# Minibinder variants against the Arabidopsis Costars protein At4g33640

A phenylalanine on a target helix is the landmark of this site on At4g33640, a Costars family protein from Arabidopsis. The rest of the surface combines other helical residues with a leucine-rich loop.

Target sequence: MNVDEEIQKLEEEIHRLGSRQTDGSYKVTFGVLFNDDRCANIFEALVGTLRAAKKRKIVAFEGELLLQGVHDKVEITLRPTPPPPQAAAATAASS

Starting minibinder, 65 residues: SMLYEAVRRLLEYAREHFKYRIYSLPRRYRNDLLVIFEVFEEREASEKELREMRNRAEEILRRFQ

Predicted starting complex, target first:
Amino acid sequence: MNVDEEIQKLEEEIHRLGSRQTDGSYKVTFGVLFNDDRCANIFEALVGTLRAAKKRKIVAFEGELLLQGVHDKVEITLRPTPPPPQAAAATAASS
Amino acid sequence: SMLYEAVRRLLEYAREHFKYRIYSLPRRYRNDLLVIFEVFEEREASEKELREMRNRAEEILRRFQ
């Protein structure tokens, strides 16, 4: 599974496990993601996927070092996904 | 700094100690070691991060000699 596919799956799992905010973003703690059985089967190196998504500005969280137990309460924010306009999807496909 | 050099040597030892058996560690310890190694090599860690790296790496080394 390549990085783009991992990030897509990460978005899906954050939507499933997180809480939707008023601005359309989703928030979930690192501990919830890490300890979820489904995430454990999808992501061999979850923190690597999270850091890649952060570099692409798809998610935001404080720091770079996410250690289980120590950083379980660090919030991962998935950027707001505007209503999926057909034009945006068509533009991505035609590019 | 003395802390930075101590952590560098500790992580060098841990990397060699677990080299080909890191994936046999329980997931939470394996994941922590991998992220520690990656972050340490990618950027200059803060003093707080260095202490966290040291504490966790030492704990794992003690547990999985």

The binder's third helix runs from target F34 past V47 to R51, and its third and fourth helices both meet the target loop around L65 and L67. Every structure and change in binding described here is computed, and none is measured. Each design is made from the current lead, initially the starting sequence.

1. R27->Y and R28->F put aromatics on the third helix. Binder R27 lies against target F34 and A40 and hydrogen-bonds to the F34 backbone, while R28 touches target F34 and Q68. Predicted affinity is much lower. No reliable pose emerges, so losing the arginine's backbone hydrogen bond is only a possible cause.

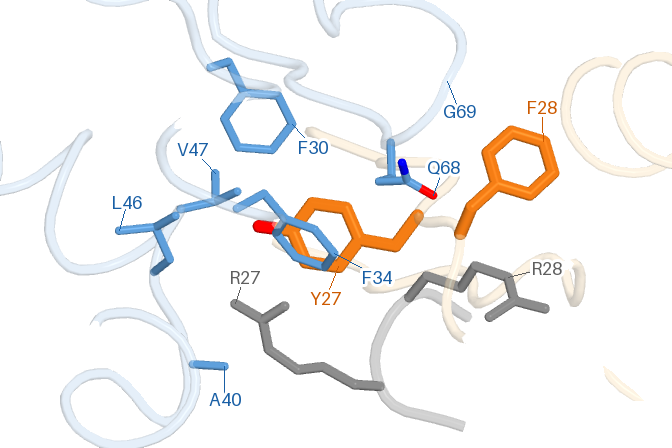
R27->Y and R28->F laid onto the earlier pose, with old side chains gray, new ones orange and target residues, including F34, A40 and Q68, blue. Here and below, any dashes link polar atoms that lie close in one sampled model; the description keeps to bonds found in a majority of the models.

2. R27->I and N31->F replace two polar binder residues that touch target F34. The pair comes out far behind in the prediction, with no dependable placement. Isoleucine cannot make the arginine's hydrogen bond, and phenylalanine may be too large for position 31.

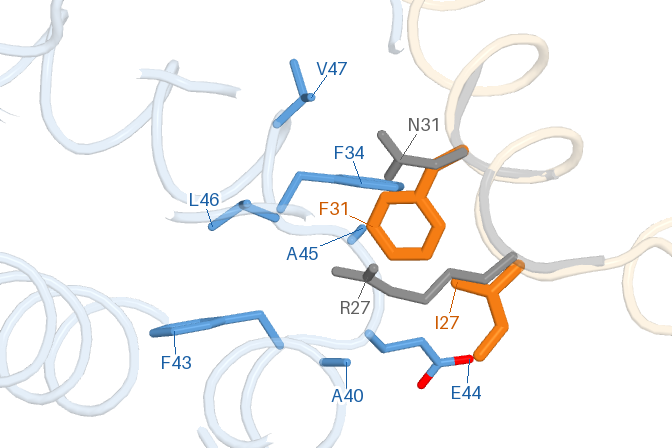
R27->I and N31->F laid onto the earlier pose near target F34, A40 and E44.

3. R27->F and R28->L exchange the arginines beside target F34 for purely hydrophobic side chains. This design ranks far lower, and its pose is uncertain. A nearby aromatic ring apparently does not justify greasy replacements, although R27 has not been changed alone.

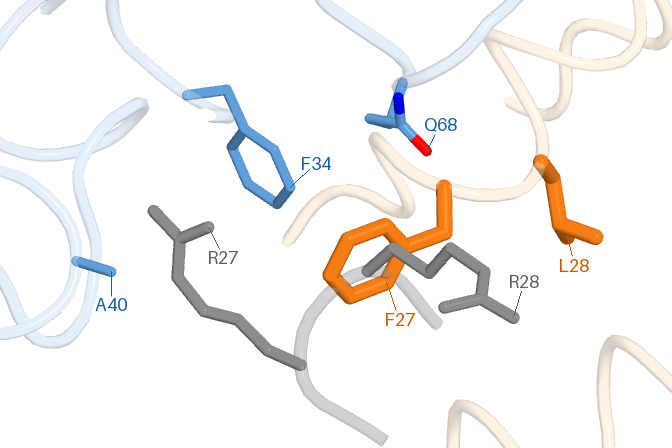
R27->F and R28->L laid onto the earlier pose beside target F34, A40 and Q68.

4. R28->E reverses a charge next to target F34 and Q68, and R43->A trims a binder loop residue that touches target E64. Predicted affinity is much higher, and this becomes the current lead. Both new residues keep the same partners, so the contacts do not explain the gain. Less positive charge on the binder may help.

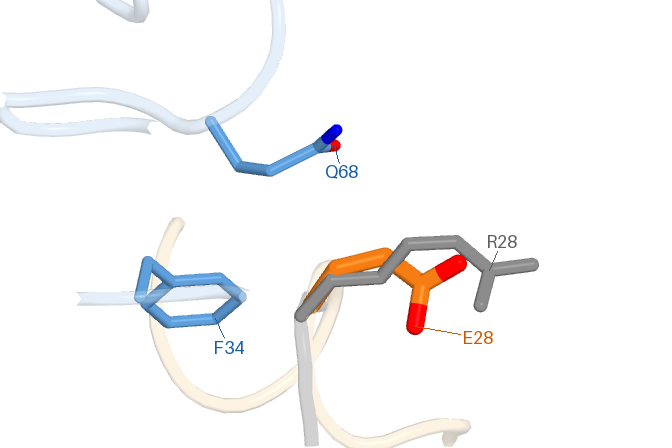
R28->E beside target F34 and Q68.

5. E42->Y replaces a glutamate salt-bridged to target R51. E49->R, on the fourth helix, replaces one that touches target L65 and hydrogen-bonds to the E64 backbone. Together they are predicted to be very harmful. The binder cannot be placed with confidence, and the loss of either polar interaction could contribute.

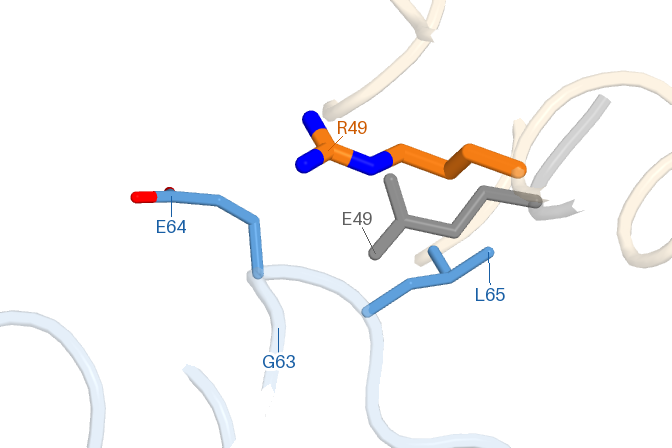
E49->R near target G63, E64 and L65.

6. D32->T changes a residue that touches target L67 and hydrogen-bonds to the Q68 backbone. V39->H changes one that rests against target R51, E64 and L65. The design ranks higher and becomes the current lead. T32 keeps L67 but drops the hydrogen bond, and H39 keeps E64 and L65. Elsewhere, binder V35 reaches target L67, binder E52 meets target H71, and binder R56 bonds to the Q68 backbone. Binder E38 and E42 lose their salt bridges to target R51, and A43 leaves target E64. Closer engagement of the loop seems to outweigh those losses.

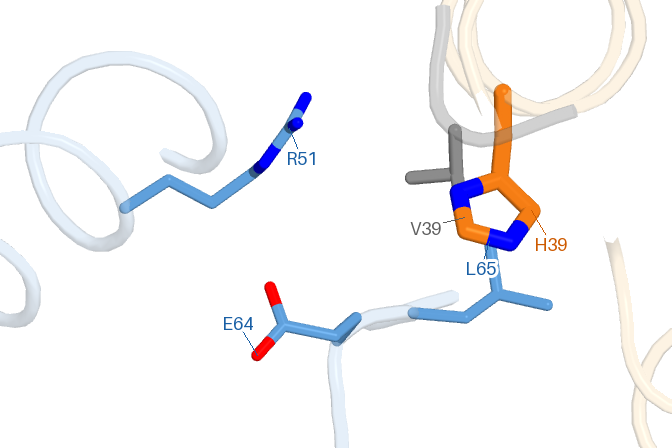
V39->H among target R51, E64 and L65.

7. T32->Y and M53->F introduce rings where the binder meets target L67 and L65, respectively. The prediction puts this design far behind the current lead. There is no trustworthy pose to inspect, but rigid aromatics may not fit where the helices close against these leucines.

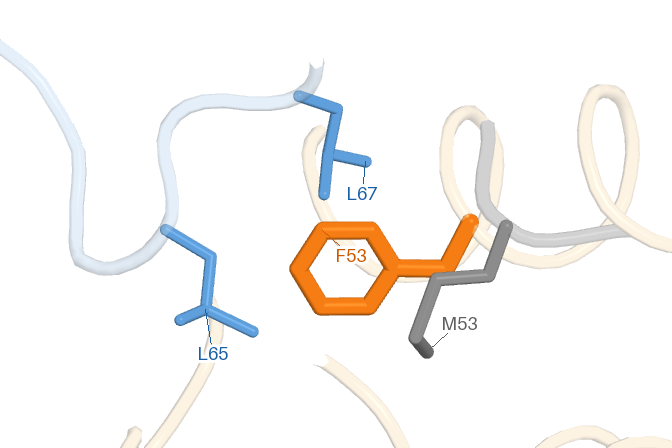
M53->F beside target L65 and L67.

8. E28->R restores the arginine next to target F34 and Q68, while M53->I changes the methionine lying on target L65. Predicted affinity is far lower, and the binding geometry is unresolved. That fits a preference for glutamate at 28, though a branched isoleucine may also fit worse than flexible methionine.

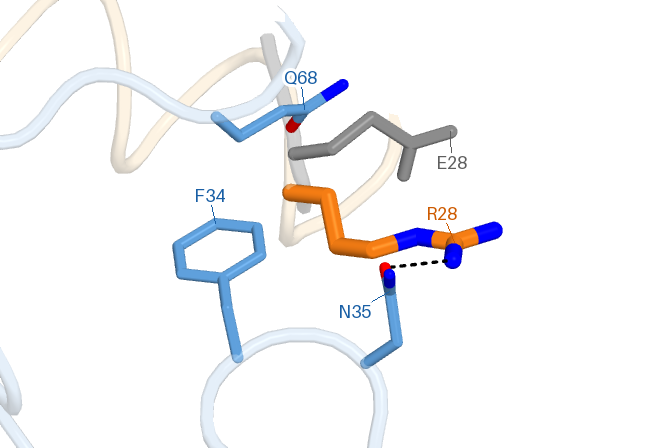
E28->R near target F34, N35 and Q68.

9. H39->V and A43->R bring back two starting residues. Binder H39 touches target E64 and L65, while A43 has no consistent partner. The combination ranks much lower. V39 adds contact with target R51, and the salt bridges to R51 return, but binder E28, I36 and E52 lose target F34, L67 and V70, respectively. The binder may be shifting toward R51 at the cost of packing elsewhere.

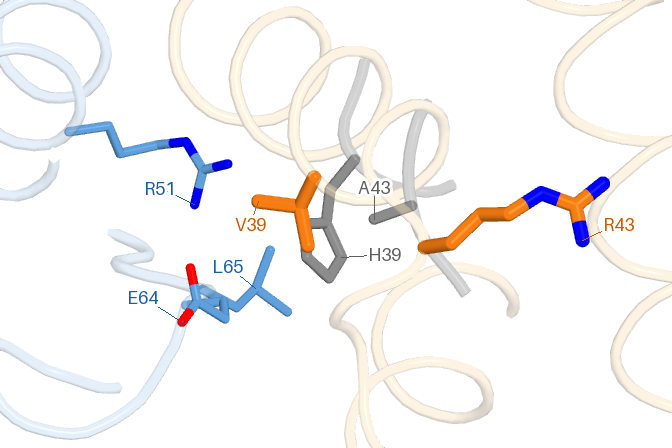
H39->V and A43->R with target R51, E64 and L65.

10. T32->I and E49->W add hydrophobic bulk at positions touching target L67 and L65, respectively. They come out well behind in the prediction. No convincing complex results, and crowding at either leucine is a plausible cause.

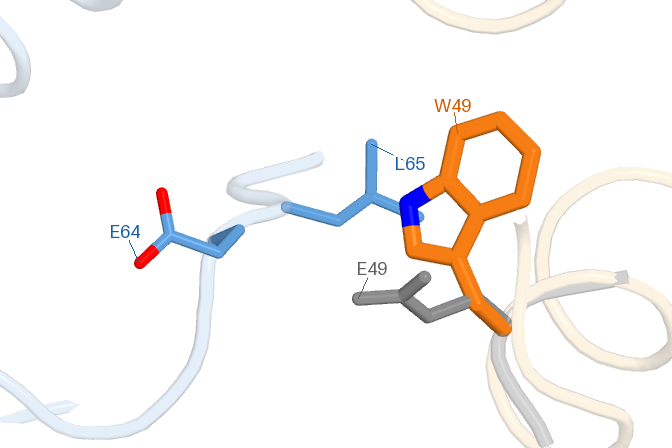
E49->W laid onto the earlier pose beside target E64 and L65.

11. T32->L alone replaces the threonine against target L67. The mutation is predicted to be strongly harmful, and it leaves the pose in doubt. This suggests that position 32 needs a small or polar side chain, which would also fit the tyrosine and isoleucine designs.

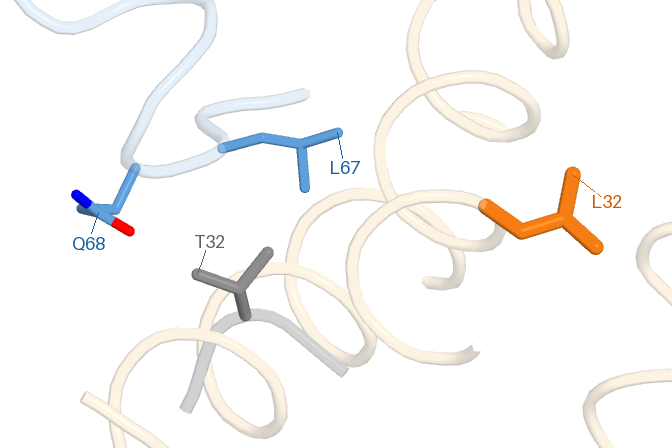
T32->L laid onto the earlier pose near target L67 and Q68.

12. T32->D returns aspartate to the spot beside target L67, and V35->A shortens a valine touching target V47 and L67. Predicted affinity ends up much lower. D32 regains the Q68 backbone hydrogen bond, but A35 reaches only V47. Salt bridges form to target R51 and K55, while binder E49 loses target L65 and binder E52 loses target V70 and H71. Again, added salt bridges do not appear to make up for a looser hold on the loop.

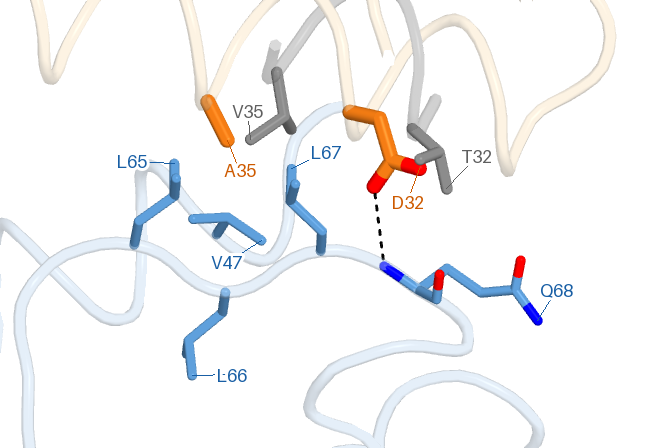
T32->D and V35->A with target V47, L65, L67 and Q68.

13. N31->F enlarges a residue against target F34, and M53->G removes the side chain that covers target L65. This design ranks far below the current lead and has no reliable pose. The ring may crowd F34, while glycine gives up packing and could destabilize the fourth helix.

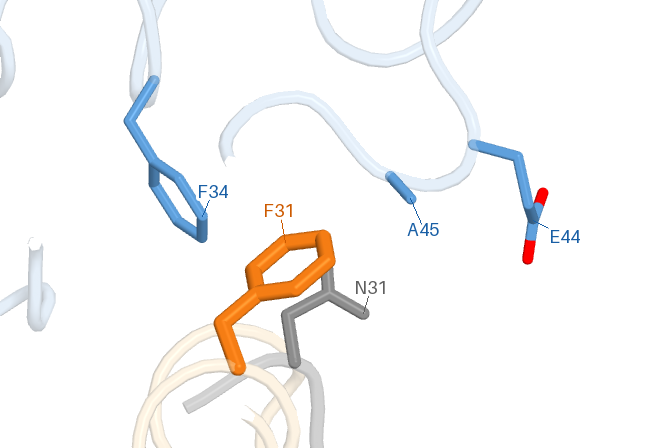
N31->F laid onto the earlier pose near target F34, E44 and A45.

14. N31->S puts a smaller polar residue in place of the asparagine touching target F34. It comes out ahead in the prediction and becomes the current lead. Serine still touches F34, so the contacts offer no clear explanation. A shorter side chain may simply sit more easily beside the ring.

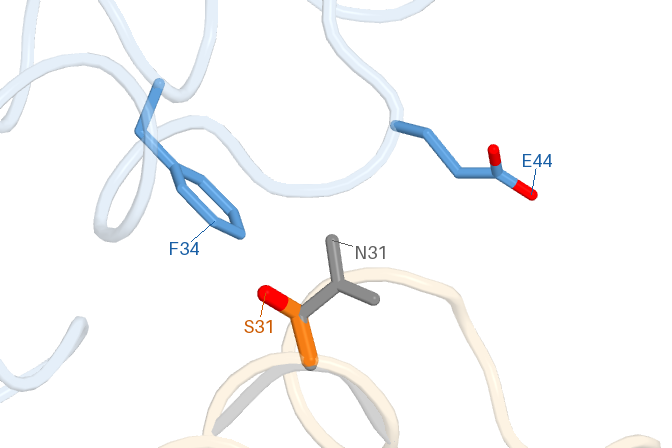
N31->S beside target F34 and E44.

15. V35->A, now alone, trims the valine that spans target V47 and L67. Predicted affinity is much lower. Alanine keeps only V47, binder T32 also loses target L67, and binder E52 leaves target V70 and H71. With these neighbors, the valine probably helps seat the binder against the loop.

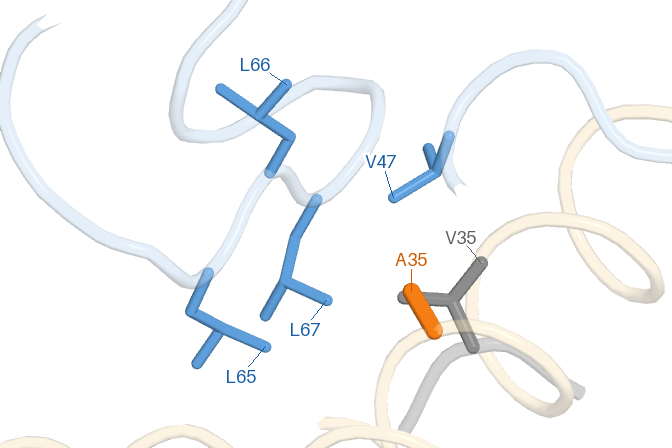
V35->A with target V47, L65, L66 and L67.

16. V35->A and H39->V combine the trim beside target V47 and L67 with a change to the histidine touching target E64 and L65. The pair is predicted to be harmless, ranking about level, and the current lead stays. A35 again reaches only V47, while V39 touches target R51, E64 and L65. Binder E42 pairs with target K55, and binder A43 and E49 engage target E64, though some contact with target H71 and Q68 is lost. Valine at 39 thus offsets the predicted cost of alanine at 35, perhaps by letting the helix settle differently.

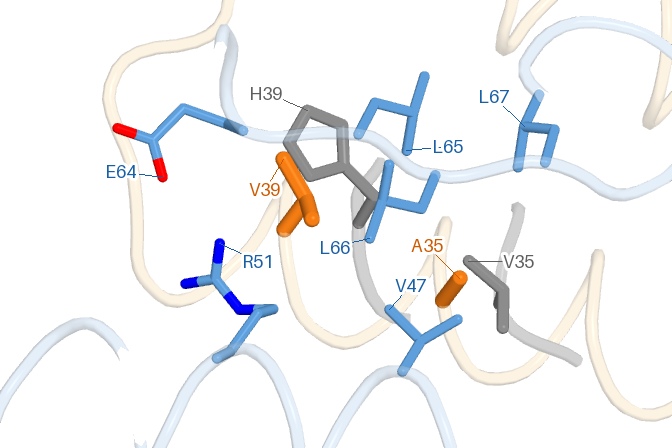
V35->A and H39->V among target V47, R51, E64, L65 and L67.

Design 14 is the best overall. It carries R28->E, N31->S, D32->T, V39->H and R43->A, its modelled interface is confident, and its predicted affinity is far higher than that of the start.

Final sequence: SMLYEAVRRLLEYAREHFKYRIYSLPREYRSTLLVIFEHFEEAEASEKELREMRNRAEEILRRFQ

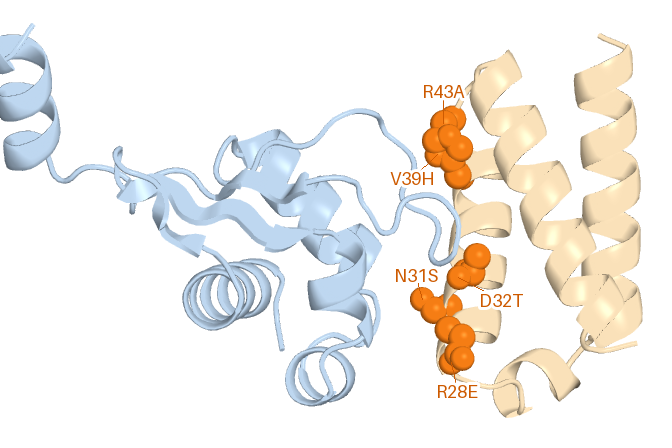
The whole final complex, with the target pale blue, the binder pale orange and side chains that differ from the start as orange spheres.

Around target F34, the predictions favor polar binder residues: arginine at 27 to reach the backbone, glutamate at 28 and a small serine at 31. Glutamate at 28 is favored together with alanine at 43, and their separate contributions are unknown.

Against target L67, they favor a compact threonine at binder position 32, with hydrophobic V35 and I36 alongside. Positions 35 and 39 are best chosen together, since alanine at 35 is tolerated with valine at 39 but not with histidine. On the fourth helix, the best model has binder E49 and M53 covering target L65, while E52 and R56, neither of which is varied, hydrogen-bond to target H71 and Q68.

The predictions disfavor leucine at 32 and the tested pairs that put aromatic or branched hydrophobic residues at 27, 28, 31, 49 or 53. They also generally disfavor giving up contact with the target loop from L65 to H71 in exchange for salt bridges to R51.